# Fitting an antibody to the β-sheet of a Paenibacillus DUF3888 protein

The site on this DUF3888 domain-containing protein from Paenibacillus posed a problem of mixed chemistry. Its strands interleaved acidic and basic side chains with leucines and isoleucines, so an antibody Fv had to cover hydrophobic surface without stranding the neighbouring charges. All structures and binding outcomes here were computed, not measured.

Target: MHCTATLSPKISDAITGYYGEPRLYGLYDAEILNIDRLFEGSFYFRVKVLVKTFVGAHNPPYGNEIITLSVSALGVSVDHFEHRKG

Starting Fv: VH: QVQLKQSGPGLVQPGGSLSITCTVSGFSSTIPLVHWVRQSPGKGLEWLGVITSRGTTWYNTPFTSRLSINKDNSKSQVFFKMNSLQSNDTAIYYCARYALENGQWTYYWGQGTLVTVSA VL: DIQMTQSPVILSVSPGERVSFSCRASQSVLIDVHWYQQRTNGSPRLLIKYAAVLLSGIPSRFSGSGSGTDFTLSINSVESEDIADYYCQQDNISNTTFGAGTKLELK

The predicted pose of the binder on its target:
């Protein structure tokens, strides 16, 4: 899956929504926690991603953002966002 | 083939520490994400924590001060350690891994480790 | 944390009967509910994921439904090998939680 490029705008929007401002993160450092196909023979997936956030040059405060996404031919939606202190 | 094998049962005195080793097979270089769950008559199934492929951990809130999970990819081992056990920590402890089998993701569970806390 | 409430505690049925297991979440978990079977002295076995997706190798008499807060596992004709405890689990939030279980027994 080329998920990092496809998911990037939705990940950025979710992080900004939580913090009320943009935060930095390494998209290619994002960790896919699981991927599940929801319909056999379809392009419809549930994806859970861990993203590590920071400020400036990798400075605290750090965040561990767990983001649940639905991915389909019609696009990507964020179904859940969870922050844990990093 | 995916297998998880846990170290054997333990007897722990109140206030003591518990260590369980989960040996994981069926991966190429990095131990994939592993969950820890326990089961007791009083609380049923209770999720304890997780270590991700890249080594990030988080724990269920009641356990954050006394639980640590680590791993060694070269040994194919995940290490579970919990401190300050009391009688209500008596349970069967499981490691579990989410893995692809025959085109379908499912959980593989270790055989369980019975831990008894007795005075 | 999300509380998962299962009911009833015990289901007693005759072979061939239809049975349903109820699971209710304290807040919406969308479709992120999974069902497990656990036989005596066994590890939990995943039957259904995401409320309704039956895993390969699980008999077709098992089915699941629901979204949001109310979820149901059903067996349309109970067989003796179905005697077990059944648990629901939410994993919508990262502190995943299980229900207390429902025991299925034959009359």
């Amino acid at each position: 899956m080329h998920c990092t490029a496809t998911l990037s705008p939705k990940i950025s929007d979710a992080i900004t929504g939580y913090y009320g401002e943009p935060r930095l993160y390494g998209l290619y450092d994002a960790e896919i926690l699981n991927i599940d196909r929801l319909f056999e023979g379809s392009f419809y997936f549930r994806v859970k991603v861990l993203v590590k956030t920071f400020v400036g040059a990798h400075n605290p405060p750090y965040g561990n953002e767990i983001i649940t996404l639905s991915v389909s031919a019609l696009g990507v939606s964020v179904d859940h966002f969870e922050h844990r202190k990093g | 083939q995916v297998q998880l094998k846990q170290s054997g049962p333990g007897l722990v005195q109140p206030g003591g520490s518990l260590s369980i080793t989960c040996t994981v097979s069926g991966f190429s270089s990095t131990i994939p994400l592993v969950h820890w769950v326990r089961q007791s008559p009083g609380k049923g199934l209770e999720w304890l924590g997780v270590i991700t492929s890249r080594g990030t951990t988080w724990y269920n809130t009641p356990f954050t001060s006394r639980l640590s999970i680590n791993k060694d990819n070269s040994k194919s081992q995940v290490f579970f350690k919990m401190n300050s056990l009391q009688s209500n920590d008596t349970a069967i402890y499981y490691c579990a891994r989410y893995a692809l089998e025959n085109g379908q993701w499912t959980y593989y569970w270790g055989q369980g480790t019975l831990v008894t806390v007795s005075a | 944390d999300i509380q998962m409430t299962q009911s009833p505690v015990i289901l007693s049925v005759s072979p061939g009967e239809r049975v349903s297991f109820s699971c209710r979440a304290s807040q919406s978990v969308l479709i992120d509910v999974h069902w497990y079977q656990q036989r005596t002295n066994g590890s939990p076995r995943l039957l259904i994921k995401y409320a309704a997706v039956l895993l390969s190798g699980i008999p077709s008499r098992f089915s699941g439904s629901g979204s949001g807060t109310d979820f149901t596992l059903s067996i349309n004709s109970v067989e003796s090998e179905d005697i077990a405890d059944y648990y629901c689990q939410q994993d919508n939030i990262s502190n995943t939680t299980f229900g207390a279980g429902t025991k299925l027994e034959l009359k």

Numbering runs sequentially along each chain, not by an antibody scheme. The starting Fv was the first incumbent, the design against which mutants were compared.

## Light-chain D32Q/Y50K

D32Q/Y50K was predicted to weaken binding greatly. Light-chain D32 had formed a salt bridge with target R46, while Y50 hydrogen-bonded to target D36 and lay against L38 and R46. The mutant could not be placed reliably, but removing an acid and adding a lysine beside an arginine was plausibly unfavourable.

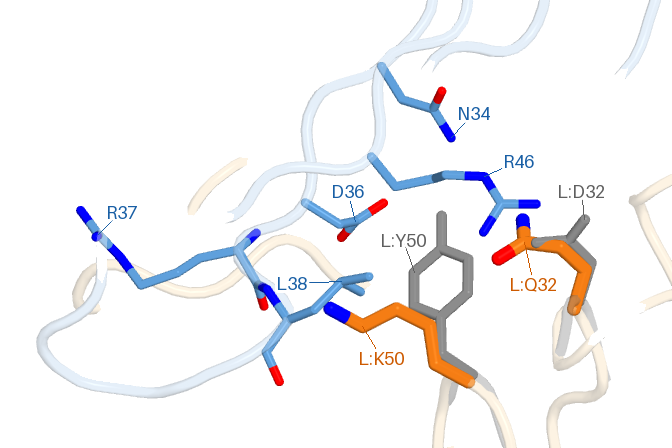
Light-chain D32Q/Y50K overlaid on the incumbent's pose near target D36, L38 and R46, with old side chains gray, new ones orange and target residues blue. Each close-up shows one of several predicted models, with close polar atoms joined by dashes; some don't hold up in repeat predictions, and the text doesn't count them.

## Heavy-chain L33V/T52F/W58F

L33V/T52F/W58F brought a large predicted loss. Heavy-chain L33 and T52 had both rested on target L33, T52 also hydrogen-bonding to target E31, while W58 covered target I66 and R84. Phenylalanine could not supply the threonine's hydroxyl, though without a dependable pose the cause stayed uncertain.

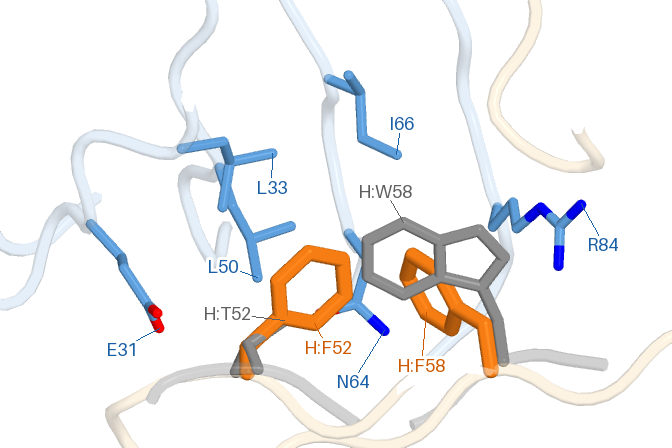
Heavy-chain T52F/W58F with target E31, L33, I66 and R84.

## Light-chain I31W/S94W

I31W/S94W left predicted binding about the same. Light-chain W31 leaned on target L38 and R46, which isoleucine had only grazed. W94 reached target L33, K48 and I66 but gave up the serine's side-chain hydrogen bonds to E82 and R84. Added packing may have merely offset lost polar contacts.

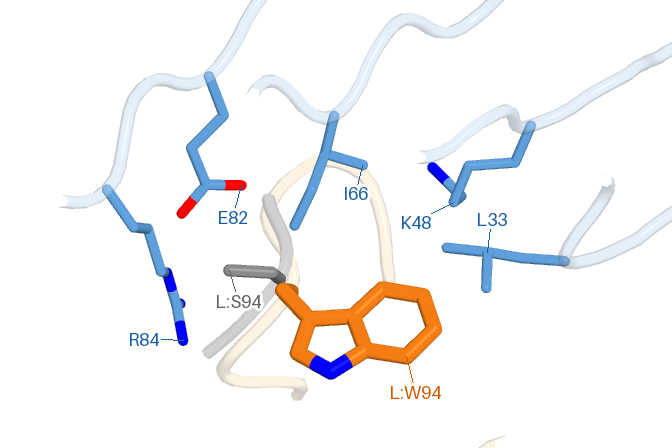
Light-chain S94W with target L33, K48, I66, E82 and R84.

## Heavy-chain W58F, light-chain L30D

With W58F/L30D, the modelled interaction got stronger, and this mutant became the incumbent. Heavy-chain F58 kept the contacts with target I66 and R84 and added L50 and N64, suggesting a better fit for the smaller ring. In CDR-L1, light-chain D30 paired with target R46, despite sitting near the acidic D79, and light-chain D32 gained a salt bridge to target K48. Some light-chain hydrogen bonds to target R84 were lost, and neither mutation could be credited alone.

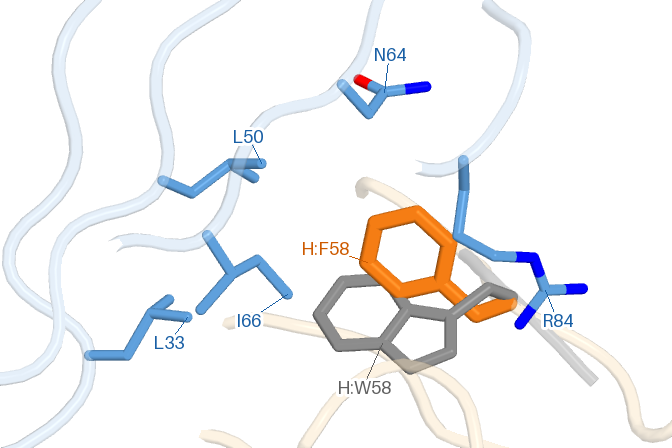
Heavy-chain W58F with target L50, N64, I66 and R84.

## Light-chain S28T/I31M/D32W

S28T/I31M/D32W was predicted to weaken binding. Light-chain W32 lay against target R46, K48 and T68, replacing the aspartate's salt bridges, and light-chain D30 also lost R46. T28 and M31 made little or no contact. Aromatic packing seemed a poor substitute for charge pairing at this basic patch.

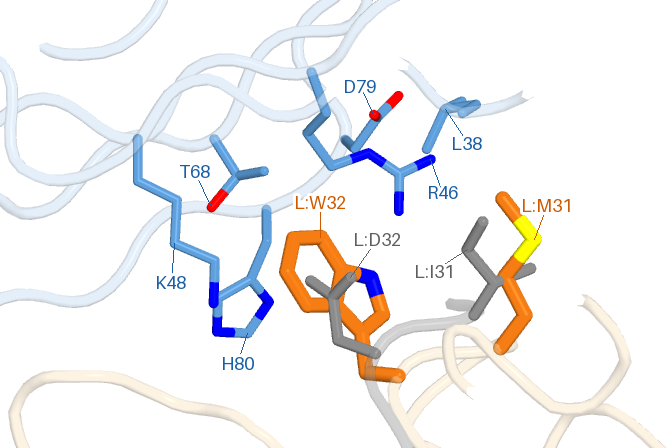
Light-chain I31M/D32W with target R46, K48 and T68.

## Heavy-chain L33Q, light-chain S28A/D30T

L33Q/S28A/D30T made no appreciable predicted difference. Heavy-chain Q33 exchanged packing on target L33 for a hydrogen bond to its backbone, and heavy-chain Y98 let go of target D36. Light-chain A28 stayed clear of the target, while T30 hydrogen-bonded to R46 without putting a charge near D79. The salt bridge from position 30 therefore looked dispensable.

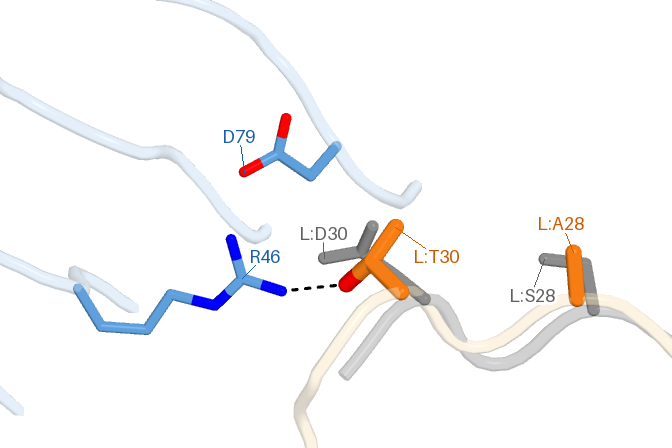
Light-chain S28A/D30T with target R46 and D79.

## Heavy-chain T52S/F58L/Y98R

The modelled interaction got much weaker with T52S/F58L/Y98R. Heavy-chain S52 still bonded to target E31 but no longer touched L33, and heavy-chain L58 lost target R84. R98 bonded to the backbone of target L33 instead of engaging N34 and D36 as tyrosine had. Thinner packing at all these positions may have added up.

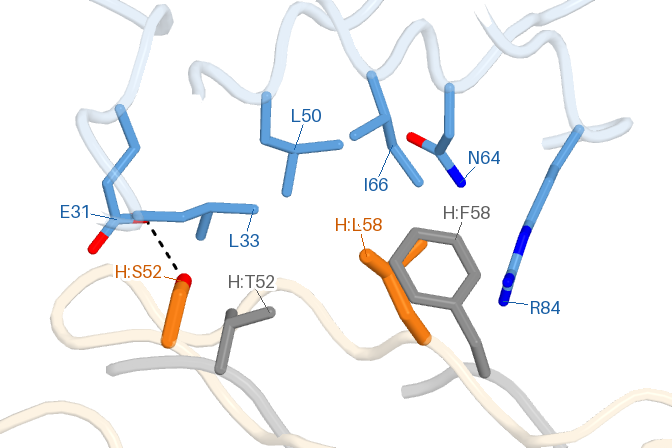
Heavy-chain T52S/F58L with target E31, L33 and R84.

## Heavy-chain T52L/Y98E, light-chain N95P

A large predicted loss followed T52L/Y98E/N95P, and no trustworthy pose emerged. Heavy-chain L52 lacked a hydroxyl for target E31, and E98 put an acid where tyrosine had met target D36. Light-chain N95 had only brushed the target, but proline could have reshaped CDR-L3.

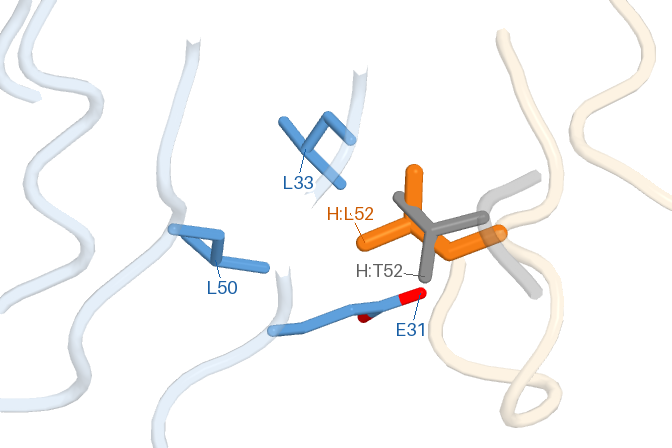
Heavy-chain T52L overlaid on the incumbent's pose near target E31, L33 and L50.

## Heavy-chain S53L/F58W, light-chain S94A

S53L/F58W/S94A weakened predicted binding. Heavy-chain L53 kept its backbone bond to target E31, but the restored W58 traded target L50 and N64 for L33, and heavy-chain Y59 lost its backbone bond to target R84. Light-chain A94 retained only a backbone bond to target E82. The grip on the E82–R84 strand had apparently loosened.

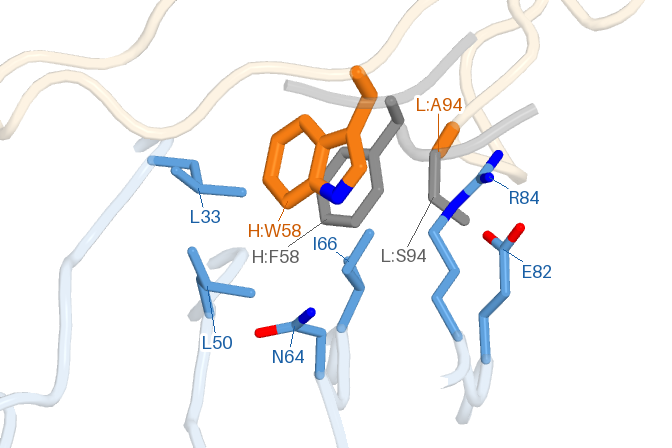
Heavy-chain F58W and light-chain S94A with target L50, N64, E82 and R84.

## Heavy-chain T52R, light-chain Y50Q

T52R/Y50Q was predicted to weaken binding sharply. Arginine might have complemented target E31, but was perhaps too long for the space heavy-chain T52 occupied. Light-chain Q50 also removed the ring that had covered target D36, L38 and R46. No credible pose was available to check either idea.

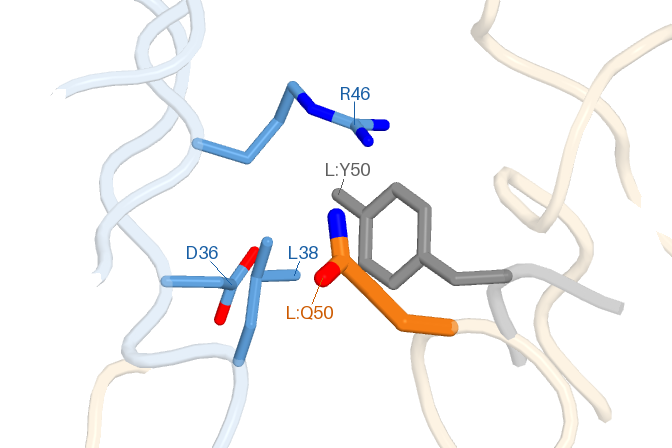
Light-chain Y50Q with target D36, L38 and R46.

## Heavy-chain Y98L, light-chain N95M

Predicted binding held roughly level with Y98L/N95M. Heavy-chain L98 lost the tyrosine's hold on target N34 and D36, while light-chain M95 found the hydrophobic L33 and I66. CDR-L3 gained backbone bonds to target K48 and T68, but light-chain D32 lost K48. The changes seemed to balance, suggesting that heavy-chain Y98 was replaceable.

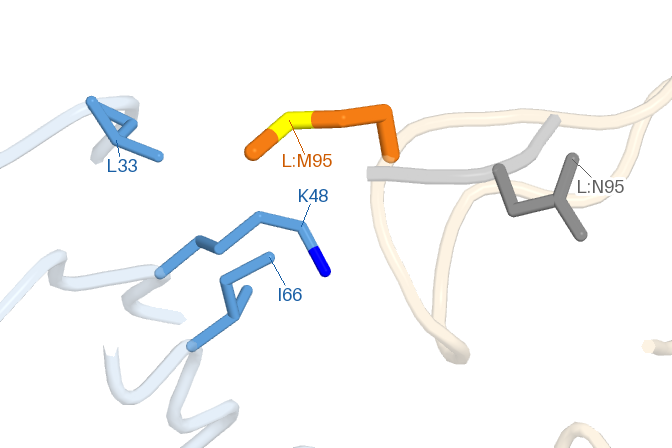
Light-chain N95M with target L33, K48 and I66, the old binder overlaid on the new pose.

## Heavy-chain Y98S/W105L, light-chain N92S

Y98S/W105L/N92S gave a large predicted gain and became the incumbent. Heavy-chain S98 scarcely reached target N34, but L105 packed against both N34 and D36 and bonded to D36 through its backbone. Nearby, heavy-chain G103 formed a backbone-to-backbone hydrogen bond with target R37, and Q104 bonded to the backbone of target L38. Removing two bulky aromatics plausibly let CDR-H3 settle along this strand.

Light-chain S92 shifted that position's hydrogen bond from target H80 to E82, while light-chain D30 released R46. The mutations' separate contributions were unresolved.

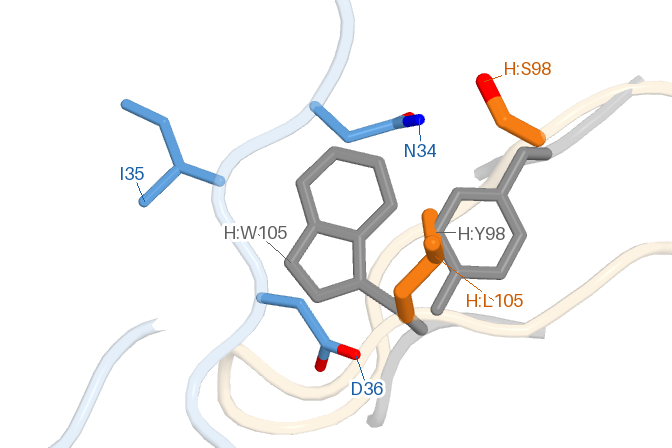
Heavy-chain Y98S/W105L with target N34, I35 and D36.

## Light-chain Y50S/D91E/S92R

Y50S/D91E/S92R produced a predicted loss. Light-chain S50 surrendered the tyrosine's packing on target L38 and R46, and E91 held target K48 by a backbone bond instead of a salt bridge. R92 left target E82 for D79 and H80, bringing its positive charge near R46. Both packing and charge matching appeared poorer.

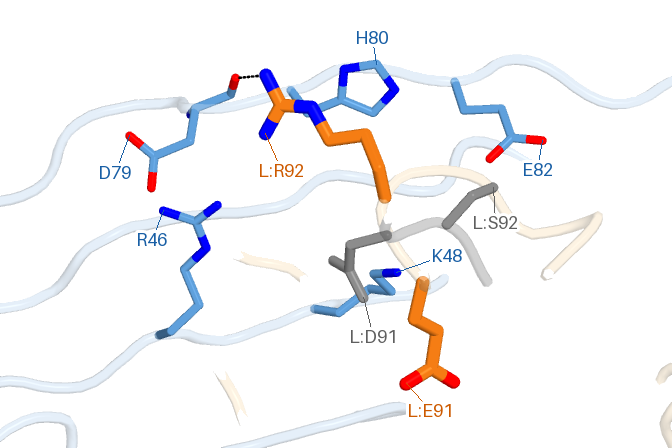
Light-chain D91E/S92R with target R46, K48, D79, H80 and E82.

## Heavy-chain S98L/G103R

S98L/G103R made the modelled interaction weaker. Heavy-chain L98 only skimmed the target, and R103 made no lasting contact. The CDR-H3 hydrogen bonds to target D36, R37 and L38 all disappeared, although light-chain D30 regained R46. Glycine may have allowed a backbone shape or close approach that arginine could not.

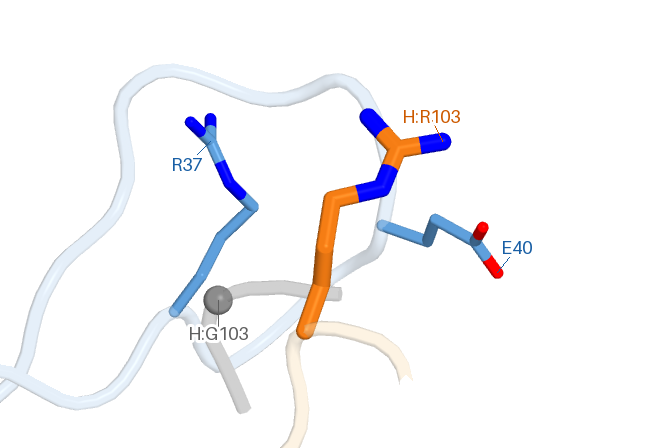
Heavy-chain G103R with target R37 and E40.

## Heavy-chain T52D/F58R/L105F

For T52D/F58R/L105F, the predicted loss was large, and the pose was indeterminate. Heavy-chain D52 would have faced the like-charged target E31, and R58 the like-charged R84 amid hydrophobic residues. F105 returned bulk to CDR-H3. Any of these could have contributed.

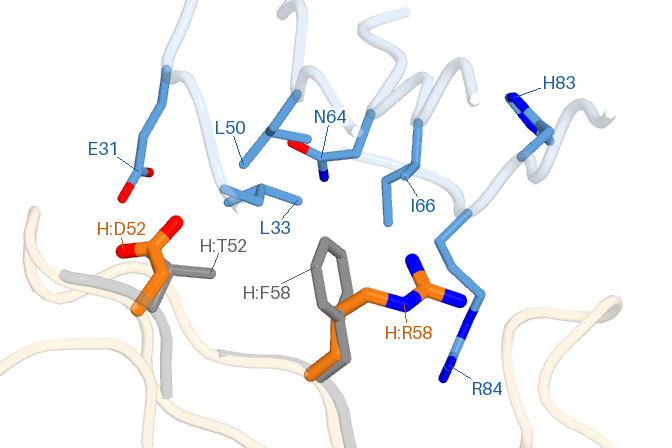
Heavy-chain T52D/F58R overlaid on the incumbent's pose near target E31, L50, I66 and R84.

## The final design

The best design carried heavy-chain W58F/Y98S/W105L and light-chain L30D/N92S. Its interface was modelled with confidence, and it was predicted to bind far more strongly than the starting Fv.

Final Fv: VH: QVQLKQSGPGLVQPGGSLSITCTVSGFSSTIPLVHWVRQSPGKGLEWLGVITSRGTTFYNTPFTSRLSINKDNSKSQVFFKMNSLQSNDTAIYYCARSALENGQLTYYWGQGTLVTVSA VL: DIQMTQSPVILSVSPGERVSFSCRASQSVDIDVHWYQQRTNGSPRLLIKYAAVLLSGIPSRFSGSGSGTDFTLSINSVESEDIADYYCQQDSISNTTFGAGTKLELK

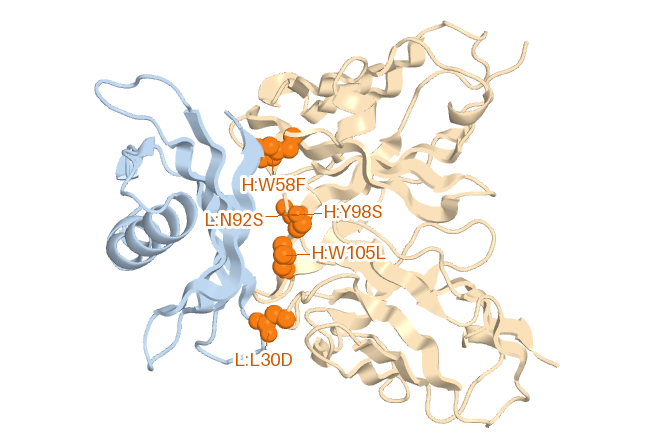
The final complex, target pale blue and binder pale orange, with side chains that differ from the start as orange spheres.

## What this target wants

In the heavy chain, the predictions favoured a small, hydroxyl-bearing threonine at 52, against target E31 and L33, and phenylalanine at 58, over target L50, N64, I66 and R84. They also favoured a slim CDR-H3, with S98, G103 and L105 apparently letting the loop hydrogen-bond along target D36–L38.

In the light chain, they favoured aspartates at 32 and 91 for target R46 and K48, K49 opposite target D36, tyrosine at 50 over target L38 and R46, and serines at 92 and 94 for target E82.

Since mutations always came in combination, these assignments remained inferences. On that basis, the predictions argued against replacing heavy-chain T52 or light-chain Y50, crowding CDR-H3, trading salt bridges for aromatic bulk, and adding like charges beside target E31, D36, R46 or R84.